A glutamate on an exposed helix is the landmark of this site on bacterial chondroitin polymerase, with a small hydrophobic patch beside it and an acidic loop nearby. The binder is a 122-residue nanobody, numbered sequentially along its chain and not by an antibody scheme. All the structures and outcomes here are computed predictions, and none has been measured.

Target sequence: MSIDVSVVIPMYNSEDTIVRALQSVVQQTYQGNVEIIVVNDGSQDNSENEVIAFKQAYPQVDLKLISQPNGGVSKARNTGLRNASGMVIALLDSDDEWLANKLEWQLPYLRSDIDFVTCLRNNDRIGFPYKLIDDKFASVTLRKLMIKVVGQTSTAVFKRSILERIGLFDENQKYSEDANYWMKASRVANMVILNKKLVITGGGKPSVGFSGLSSNIAGMEQGVQKNIKEMYTLRYINIFEYFFFRMFSRLKYVVRKLKYK

Starting nanobody: EVQLVESGGGLVQPGRSLTLSCAASGFTFSTYVMGWYRQAPGKQRELVALIAEEGTYYADSVKGRFTISRDNAKNSIYLQMNSLRPEDTALYYCAKISPAGGILSASGVEYWGQGTQVTVSS

Predicted complex (target, then binder):
């Protein structure tokens, strides 16, 4: 039978979290045909063996494991996307977890003219520049994304046809690569964010907070500036918008850098 | 209160068989992953076998010789150990497994039994 949803899970050194991520897909209330594609990006821990053990313990689950040399999260995600056969793509990071009703809530929106559905994770709330329709969802447009990025990666569910229109993730972009893809998708697809918490990210524990914060801030700003330049090069924004968003982002970066000095 | 009680251990000669039993109480037995772990002298605990609702897993060292089974009516799991070898000598633990820490890692075990000793010697 045809596959309704392909769940793409890039994995690198996730031995402690990958089974929880997989369980969160298996426990979905959605009853359609789901395939899971785990891409092992050269893990050096027990990640691969944990997936193999999971597959044996849950033989009814349609799970494919693909191993590759370490190439980064975008390369691993793209390997999964190239191997996806579902009508719909759903993304899940190996350290994140879906709530049981996520697919049940999001998939009905894709039966309409909506092509790309995200949702809330953790305690996030929808605010400026997004405006809720009937307290249910907000439209996600390029310019709103350029003001404030929404849609954490593990929230994303979209029609497979988006891949044909905009291609795959940029494998050379280390920071803000999800925002890059969202901005491109917003130009060809009707994107929304649901006012519903359906994802838990980071396992509830901070993984960053000791060192590297200022270099992470700088890396994120480089990614944001690269995205602004690309949207101008693609002619999705004009020259005045280009300079405005570069200045806007630079000011936010300076404020953030001073706050954490 | 979760309780796991193992039985059926003992001293046996190489090549013989034993059946271990684990009686469980204090939780909804049929929906949880259960397993057998063992700890040989001077070694870390290792997974021997597990049983989920629809599947099983066996460590390579016991595959083909050991069989895990479950009786939901008796809230029990069993480990049938055939063709026992001296290297199977260990303290065998029944375990209730949560996916929070993984399947293979002992850190994924929520509750341990007290263990039953299996000694295989000529």
């Amino acid at each position: 039978m045809s596959i309704d949803v392909s769940v793409v899970i890039p994995m690198y050194n996730s031995e402690d979290t990958i089974v929880r991520a997989l369980q969160s897909v298996v426990q979905q209330t959605y009853q359609g045909n789901v395939e899971i594609i785990v891409v092992n990006d050269g893990s050096q821990d027990n990640s691969e063996n944990e997936v193999i053990a999971f597959k044996q313990a849950y033989p009814q689950v349609d799970l494919k494991l693909i191993s590759q040399p370490n190439g980064g999260v975008s390369k691993a995600r793209n390997t999964g996307l190239r191997n996806a056969s579902g009508m719909v793509i759903a993304l899940l990071d190996s350290d994140d977890e879906w709530l049981a009703n996520k697919l049940e809530w999001q998939l009905p929106y894709l039966r309409s003219d909506i092509d790309f559905v995200t949702c809330l994770r953790n305690n996030d709330r929808i605010g400026f520049p997004y405006k809720l329709i009937d307290d249910k969802f907000a439209s996600v447009t390029l310019r709103k994304l350029m003001i404030k990025v929404v849609g954490q990666t593990s929230t994303a569910v979209f029609k497979r046809s988006i891949l044909e229109r905009i291609g795959l993730f940029d494998e050379n972009q280390k920071y803000s690569e999800d925002a890059n893809y969202w901005m491109k998708a917003s130009r060809v697809a009707n994107m929304v964010i649901l006012n519903k918490k359906l994802v838990i990210t980071g396992g509830g524990k901070p993984s960053v907070g000791f060192s590297g914060l200022s270099s992470n801030i700088a890396g994120m700003e480089q990614g944001v500036q690269k995205n602004i330049k690309e949207m101008y090069t693609l002619r999705y924004i004009n020259i005045f918008e280009y300079f405005f968003f570069r200045m806007f982002s630079r000011l936010k970066y300076v404020v953030r850098k001073l706050k954490y000095k | 209160e979760v309780q796991l009680v193992e039985s059926g251990g003992g001293l046996v000669q190489p090549g013989r068989s034993l059946t271990l039993s684990c009686a469980a109480s204090g939780f909804t037995f049929s929906t949880y992953v259960m397993g057998w772990y063992r700890q040989a002298p001077g070694k870390q605990r290792e997974l021997v076998a597990l049983i989920a609702e629809e599947g099983t897993y066996y460590a390579d060292s016991v595959k083909g010789r050991f069989t895990i089974s479950r009786d939901n009516a008796k809230n029990s799991i069993y480990l049938q150990m055939n063709s026992l070898r001296p290297e199977d000598t260990a303290l065998y633990y029944c375990a209730k497994i949560s996916p929070a820490g993984g399947i293979l890692s002992a850190s994924g075990v929520e509750y341990w039994g007290q263990g039953t000793q299996v000694t295989v010697s000529s």

Each trial mutates the template, meaning the best design so far. At first that is the starting nanobody, which cannot be placed on the target with any confidence.

In trial 1, with Tyr32 to Ser in the binder's CDR1, binding is expected to increase greatly over the template. The nanobody now settles into a defined pose, although Ser32 makes no consistent contact with the target, so the contacts do not explain the gain. Perhaps the tyrosine ring hinders the approach or the shape of a neighboring loop. Ser32 is carried forward.

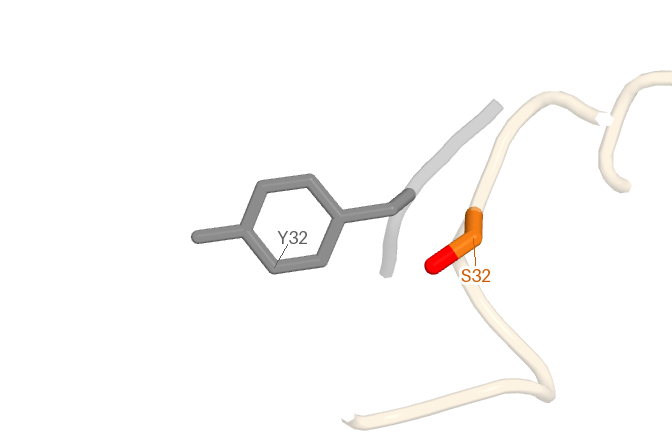
Tyr32 to Ser, with the old side chain in gray and the new one in orange; target residues, blue in the close-ups, are too distant to appear here. Throughout, dashed lines are the polar contacts of just the one model drawn; the description keeps to bonds found in a majority of the models.

Trial 2 applies Ile103 to Asn in CDR3 and yields what is predicted to be a far looser binder. Ile103 lies against the target's Val19, Ala53 and Phe54, while its backbone hydrogen-bonds to that landmark glutamate, Glu50. With asparagine, no reliable pose remains. The likely reason is that an amide gives up water on entering this greasy patch and finds little to replace it. The template keeps isoleucine.

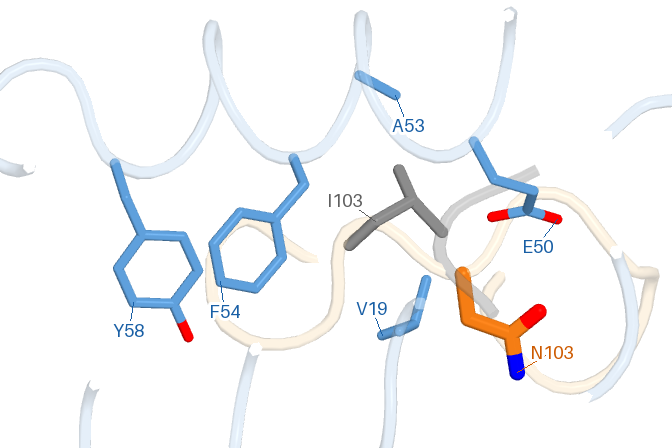
Ile103 to Asn, with target Val19, Glu50, Ala53, Phe54 and Tyr58.

For trial 3, Leu104 to Arg in CDR3, the computed effect on binding is strongly unfavorable. Leu104 rests along the target helix on Asn49, Glu50 and Ala53, and its backbone also bonds to Glu50. Arginine might seem a natural partner for the glutamate, yet the variant has no convincing placement. Compact nonpolar packing probably matters more here than charge, and leucine stays.

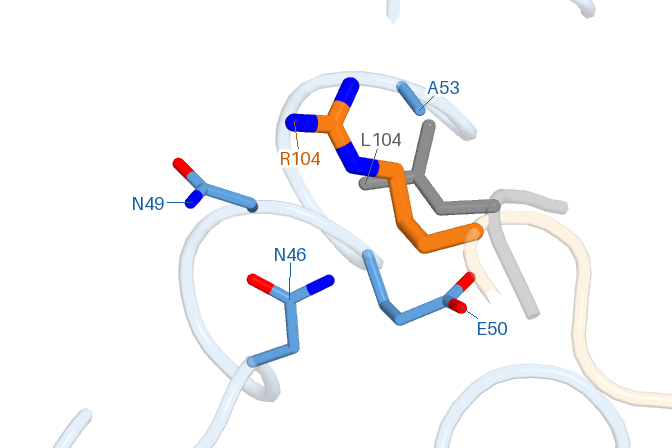
Leu104 to Arg, laid onto the template's pose beside target Asn46, Asn49, Glu50 and Ala53.

With Tyr57 to Gln in CDR2 and Pro99 to Leu in CDR3, in trial 4, the modelled association deteriorates sharply. In the template, the binder's Tyr57 covers target Ala53 and Gln56, and Pro99 leans on target Gln23. The double mutant no longer docks in a definite way. Losing a flat aromatic surface could be responsible, as could freeing a loop that proline restrains, but the trial cannot separate them. Neither mutation is kept.

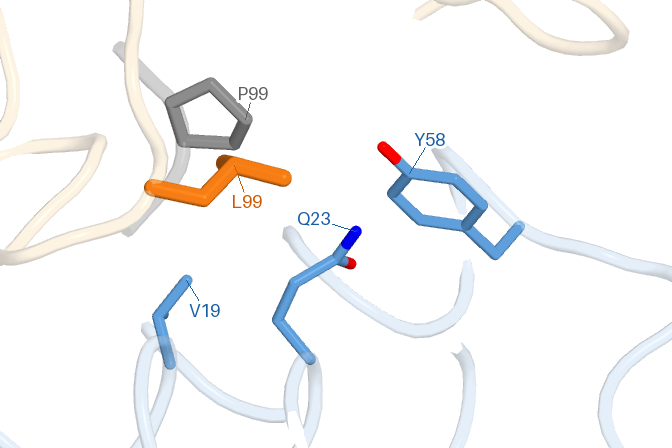
Pro99 to Leu, near target Val19, Gln23 and Tyr58.

The variant in trial 5, Gly102 to Arg in CDR3, is predicted to bind far more avidly than the template. The glycine only grazes target Val19 and Glu50, whereas arginine lies against Glu15, Asp16 and Glu50 and forms salt bridges with them. A long, positively charged side chain suits this cluster of carboxylates and plausibly accounts for the gain. Elsewhere in the loop, Ala100 acquires a backbone-to-backbone hydrogen bond with target Arg20, while Ser105 gives up its backbone bond to Glu50. Arg102 joins the template.

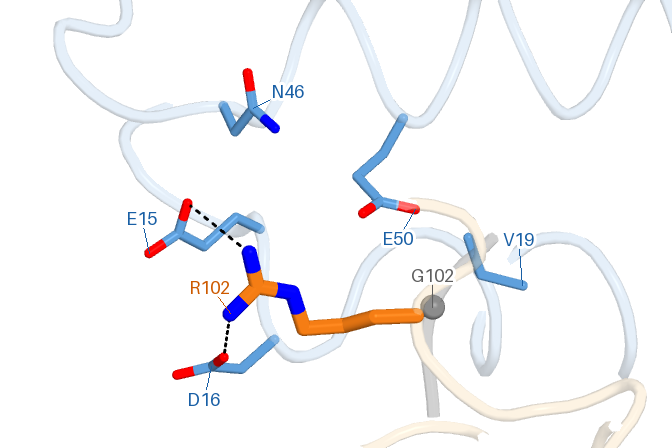
Gly102 to Arg, among target Glu15, Asp16, Val19, Asn46 and Glu50.

Once Glu54 to Arg in CDR2 and Ile103 to Leu in CDR3 are combined in trial 6, binding is expected to increase. Arg54 meets target Gln60 as the glutamate does, and Leu103 retains both the packing on Val19, Ala53 and Phe54 and the backbone bond to Glu50. With the partners unchanged, the contacts offer no clear explanation. Leucine may fit the patch better, or the charge reversal may suit a generally acidic site, but neither can be credited alone. Both are carried forward.

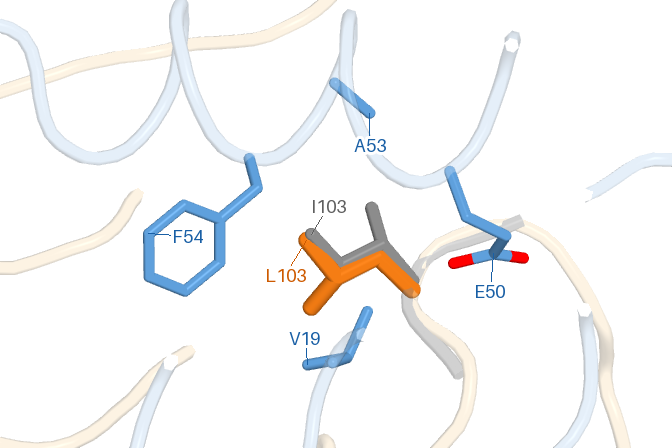
Ile103 to Leu, with target Val19, Glu50, Ala53 and Phe54.

Arg102 to Asn, applied in trial 7, yields a much looser binder in the prediction. Asparagine touches target Asp16 and hydrogen-bonds to it, but the salt bridges to Glu15, Asp16 and Glu50 are gone. So are the backbone bonds from the binder's Pro99 to target Gln23 and from Ala100 to target Arg20. This suggests that arginine's reach and charge also help seat the surrounding loop, which a short neutral amide cannot do. Arg102 remains.

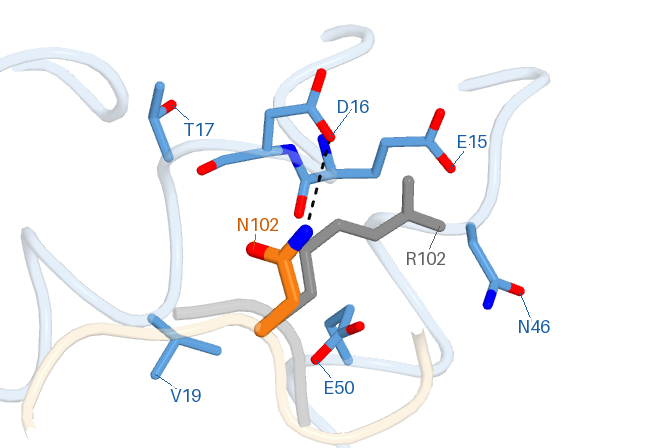
Arg102 to Asn, with target residues including Glu15, Asp16 and Glu50.

For trial 8, Leu103 to Tyr, the predicted effect is strongly unfavorable. Tyrosine keeps leucine's contacts with target Val19, Ala53 and Phe54 and the backbone bond to Glu50, but the neighboring Leu104 comes away from Ala53. The rigid ring may displace the loop, and its hydroxyl may be poorly accommodated in nonpolar surroundings, though the visible change is modest for so large a loss. Leu103 is retained.

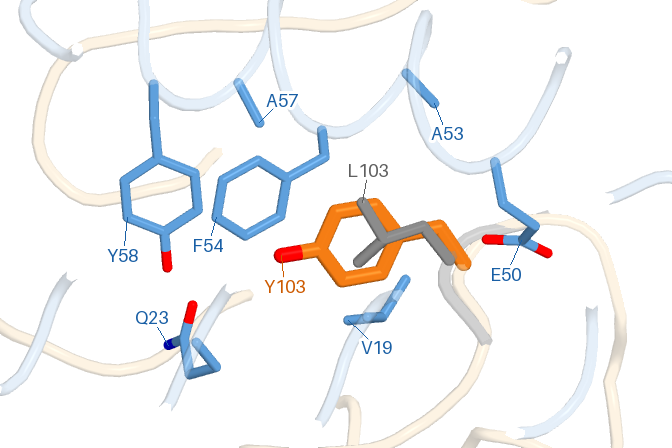
Leu103 to Tyr, with target residues including Val19, Glu50, Ala53 and Phe54.

With Ala52 to Val in CDR2, in trial 9, the modelled association weakens. The alanine methyl sits against target Ala57 and Tyr58, and valine reaches the same residues. However, the binder's Arg54 leaves target Gln60, and its Gly55 loses a backbone-to-backbone hydrogen bond with Ala57. The branched side chain seems to prop CDR2 away from the end of the helix, and the template keeps alanine.

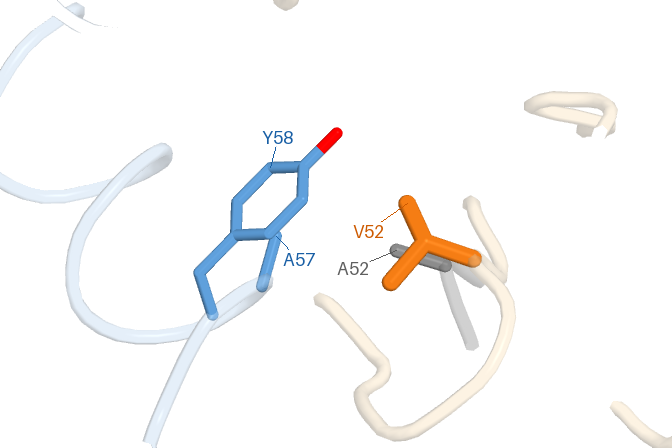
Ala52 to Val, beside target Ala57 and Tyr58.

The variant in trial 10, Ala52 to Phe, is expected to bind far less avidly than the template. The ring lies on target Ala53, Gln56 and Ala57, giving up alanine's contact with Tyr58. The binder's Arg54 slides from target Gln60 to Pro59, Gly55 again loses its backbone bond, and Tyr57 lifts off target Ala53. Taken with valine, this implies a tight space in which more bulk brings more disruption. Ala52 stays.

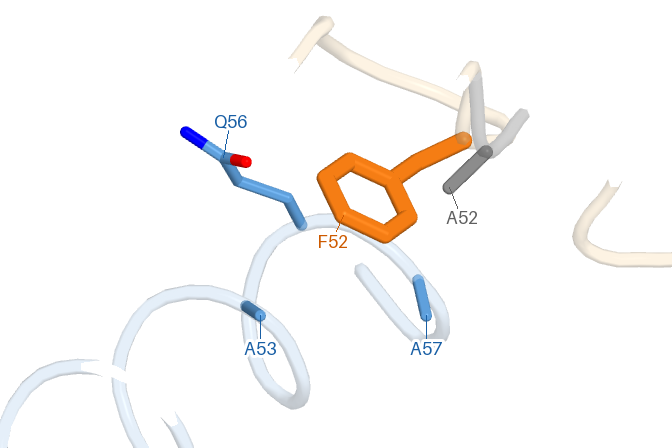
Ala52 to Phe, with the template laid onto the new pose near target Ala53, Gln56 and Ala57.

Once Leu103 to Trp is made in trial 11, binding is expected to decrease. The indole keeps leucine's contacts and extends to target Ala57 and Tyr58, but the binder's Arg102 loses its packing and salt bridge with Glu50. The extra surface apparently does not repay that loss. Tryptophan is less damaging than the smaller tyrosine, so size alone cannot be the rule; each ring seems to unsettle a different neighbor. The template is unchanged.

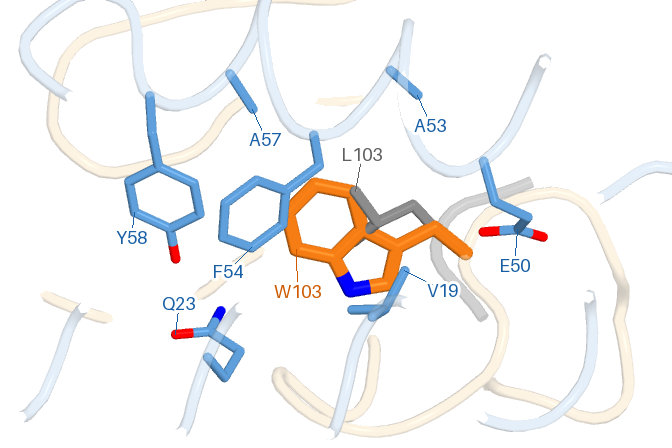
Leu103 to Trp, with target residues including Val19, Glu50, Phe54, Ala57 and Tyr58.

Trial 12 applies Gly55 to Gln in CDR2 together with Gly101 to Asn in CDR3, and yields a far looser predicted complex. In the template, Gly55 bonds to the backbone of target Ala57 and Gly101 just brushes target Val19. The variant has no dependable pose. Glycine permits close approaches and backbone angles that other residues resist, and either position might need that freedom. Both glycines are kept.

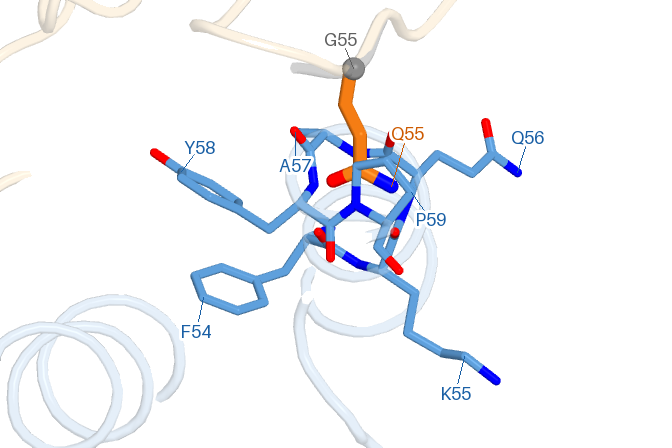
Gly55 to Gln, laid onto the template's pose alongside target Phe54 through Pro59.

For trial 13, Thr56 to Glu in CDR2, the computed effect on binding is essentially null. Threonine and glutamate alike only skim target Gln56 and Ala57. The side chain probably faces mostly solvent, where a new charge costs little and earns little. The template keeps Thr56.

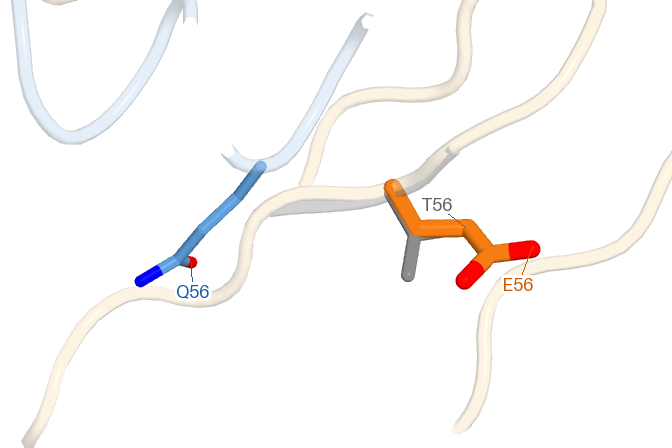
Thr56 to Glu, next to target Gln56.

With Gly55 to Phe, in trial 14, the predicted association deteriorates greatly. Phenylalanine lies against target Gln56 and Ala57, but the glycine's backbone bond to Ala57 disappears. The rest of CDR2 loosens too: the binder's Ala52, Arg54 and Tyr57 lose target Tyr58, Gln60 and Ala53, respectively. This single mutation supports the idea that the loop needs glycine here to lie close to the target, and it is not kept.

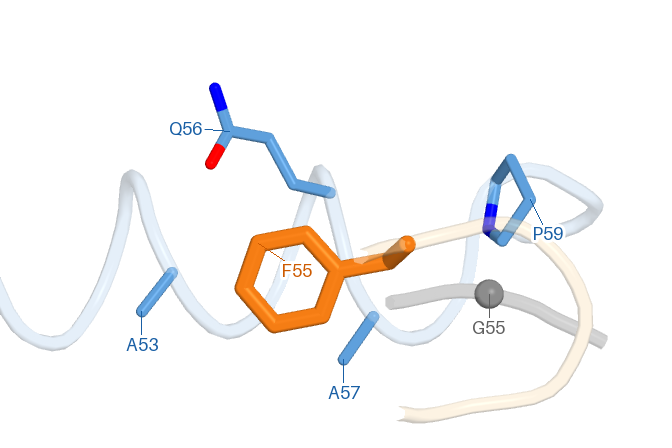
Gly55 to Phe, with target Ala53, Gln56, Ala57 and Pro59.

The variant in trial 15, Tyr57 to Met with Arg102 to Tyr, is predicted to bind much less avidly than the template. It removes both the ring that covers target Ala53 and Gln56 and the charge that pairs with Glu15, Asp16 and Glu50, and no trustworthy pose emerges. Trial 7 suggests that losing the arginine could be enough for a large drop, so methionine's share is unknown. Neither mutation is carried forward.

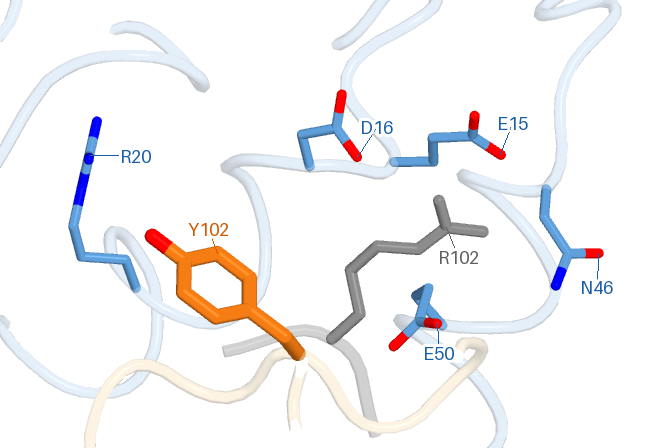
Arg102 to Tyr, laid onto the template's pose among target Glu15, Asp16, Arg20, Asn46 and Glu50.

The best design overall is that of trial 6, carrying Tyr32 to Ser, Glu54 to Arg, Gly102 to Arg and Ile103 to Leu. It has a confidently modelled interface and is predicted to bind far better than the start.

Final nanobody: EVQLVESGGGLVQPGRSLTLSCAASGFTFSTSVMGWYRQAPGKQRELVALIAERGTYYADSVKGRFTISRDNAKNSIYLQMNSLRPEDTALYYCAKISPAGRLLSASGVEYWGQGTQVTVSS

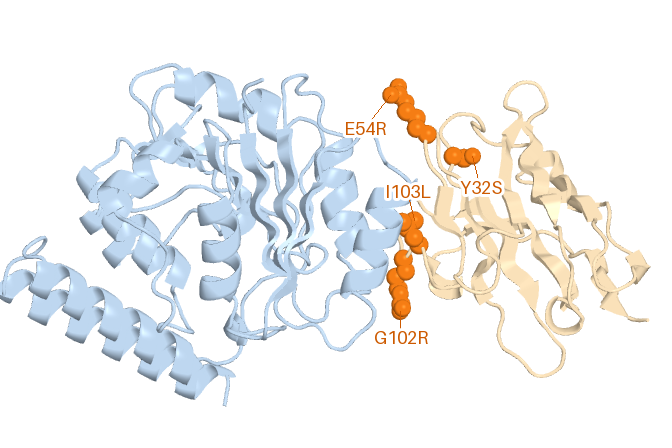
The whole final complex, with the target in pale blue, the binder in pale orange and the side chains that differ from the start as orange spheres.

Against this target, the predictions favor a CDR3 organized around Glu50. Binder position 102 does best with arginine, long and positive enough to span target Glu15, Asp16 and Glu50. Position 103 suits leucine or isoleucine on the patch of Val19, Ala53 and Phe54, and position 104 suits leucine along the helix, with both backbones bonding to Glu50. The binder's Pro99 and Ala100 add backbone bonds to target Gln23 and Arg20.

In CDR2 the predictions favor a close fit, with a small alanine at 52 and glycine at 55. Arg54 and Tyr57 supply further packing, though neither is tested alone, and position 56 tolerates glutamate. In CDR1, serine is much preferred to tyrosine at 32. The changes to avoid are a neutral residue at 102, a polar or aromatic one at 103, arginine at 104, and bulk at 52 or 55, where a larger side chain tends to cost its neighbors their contacts.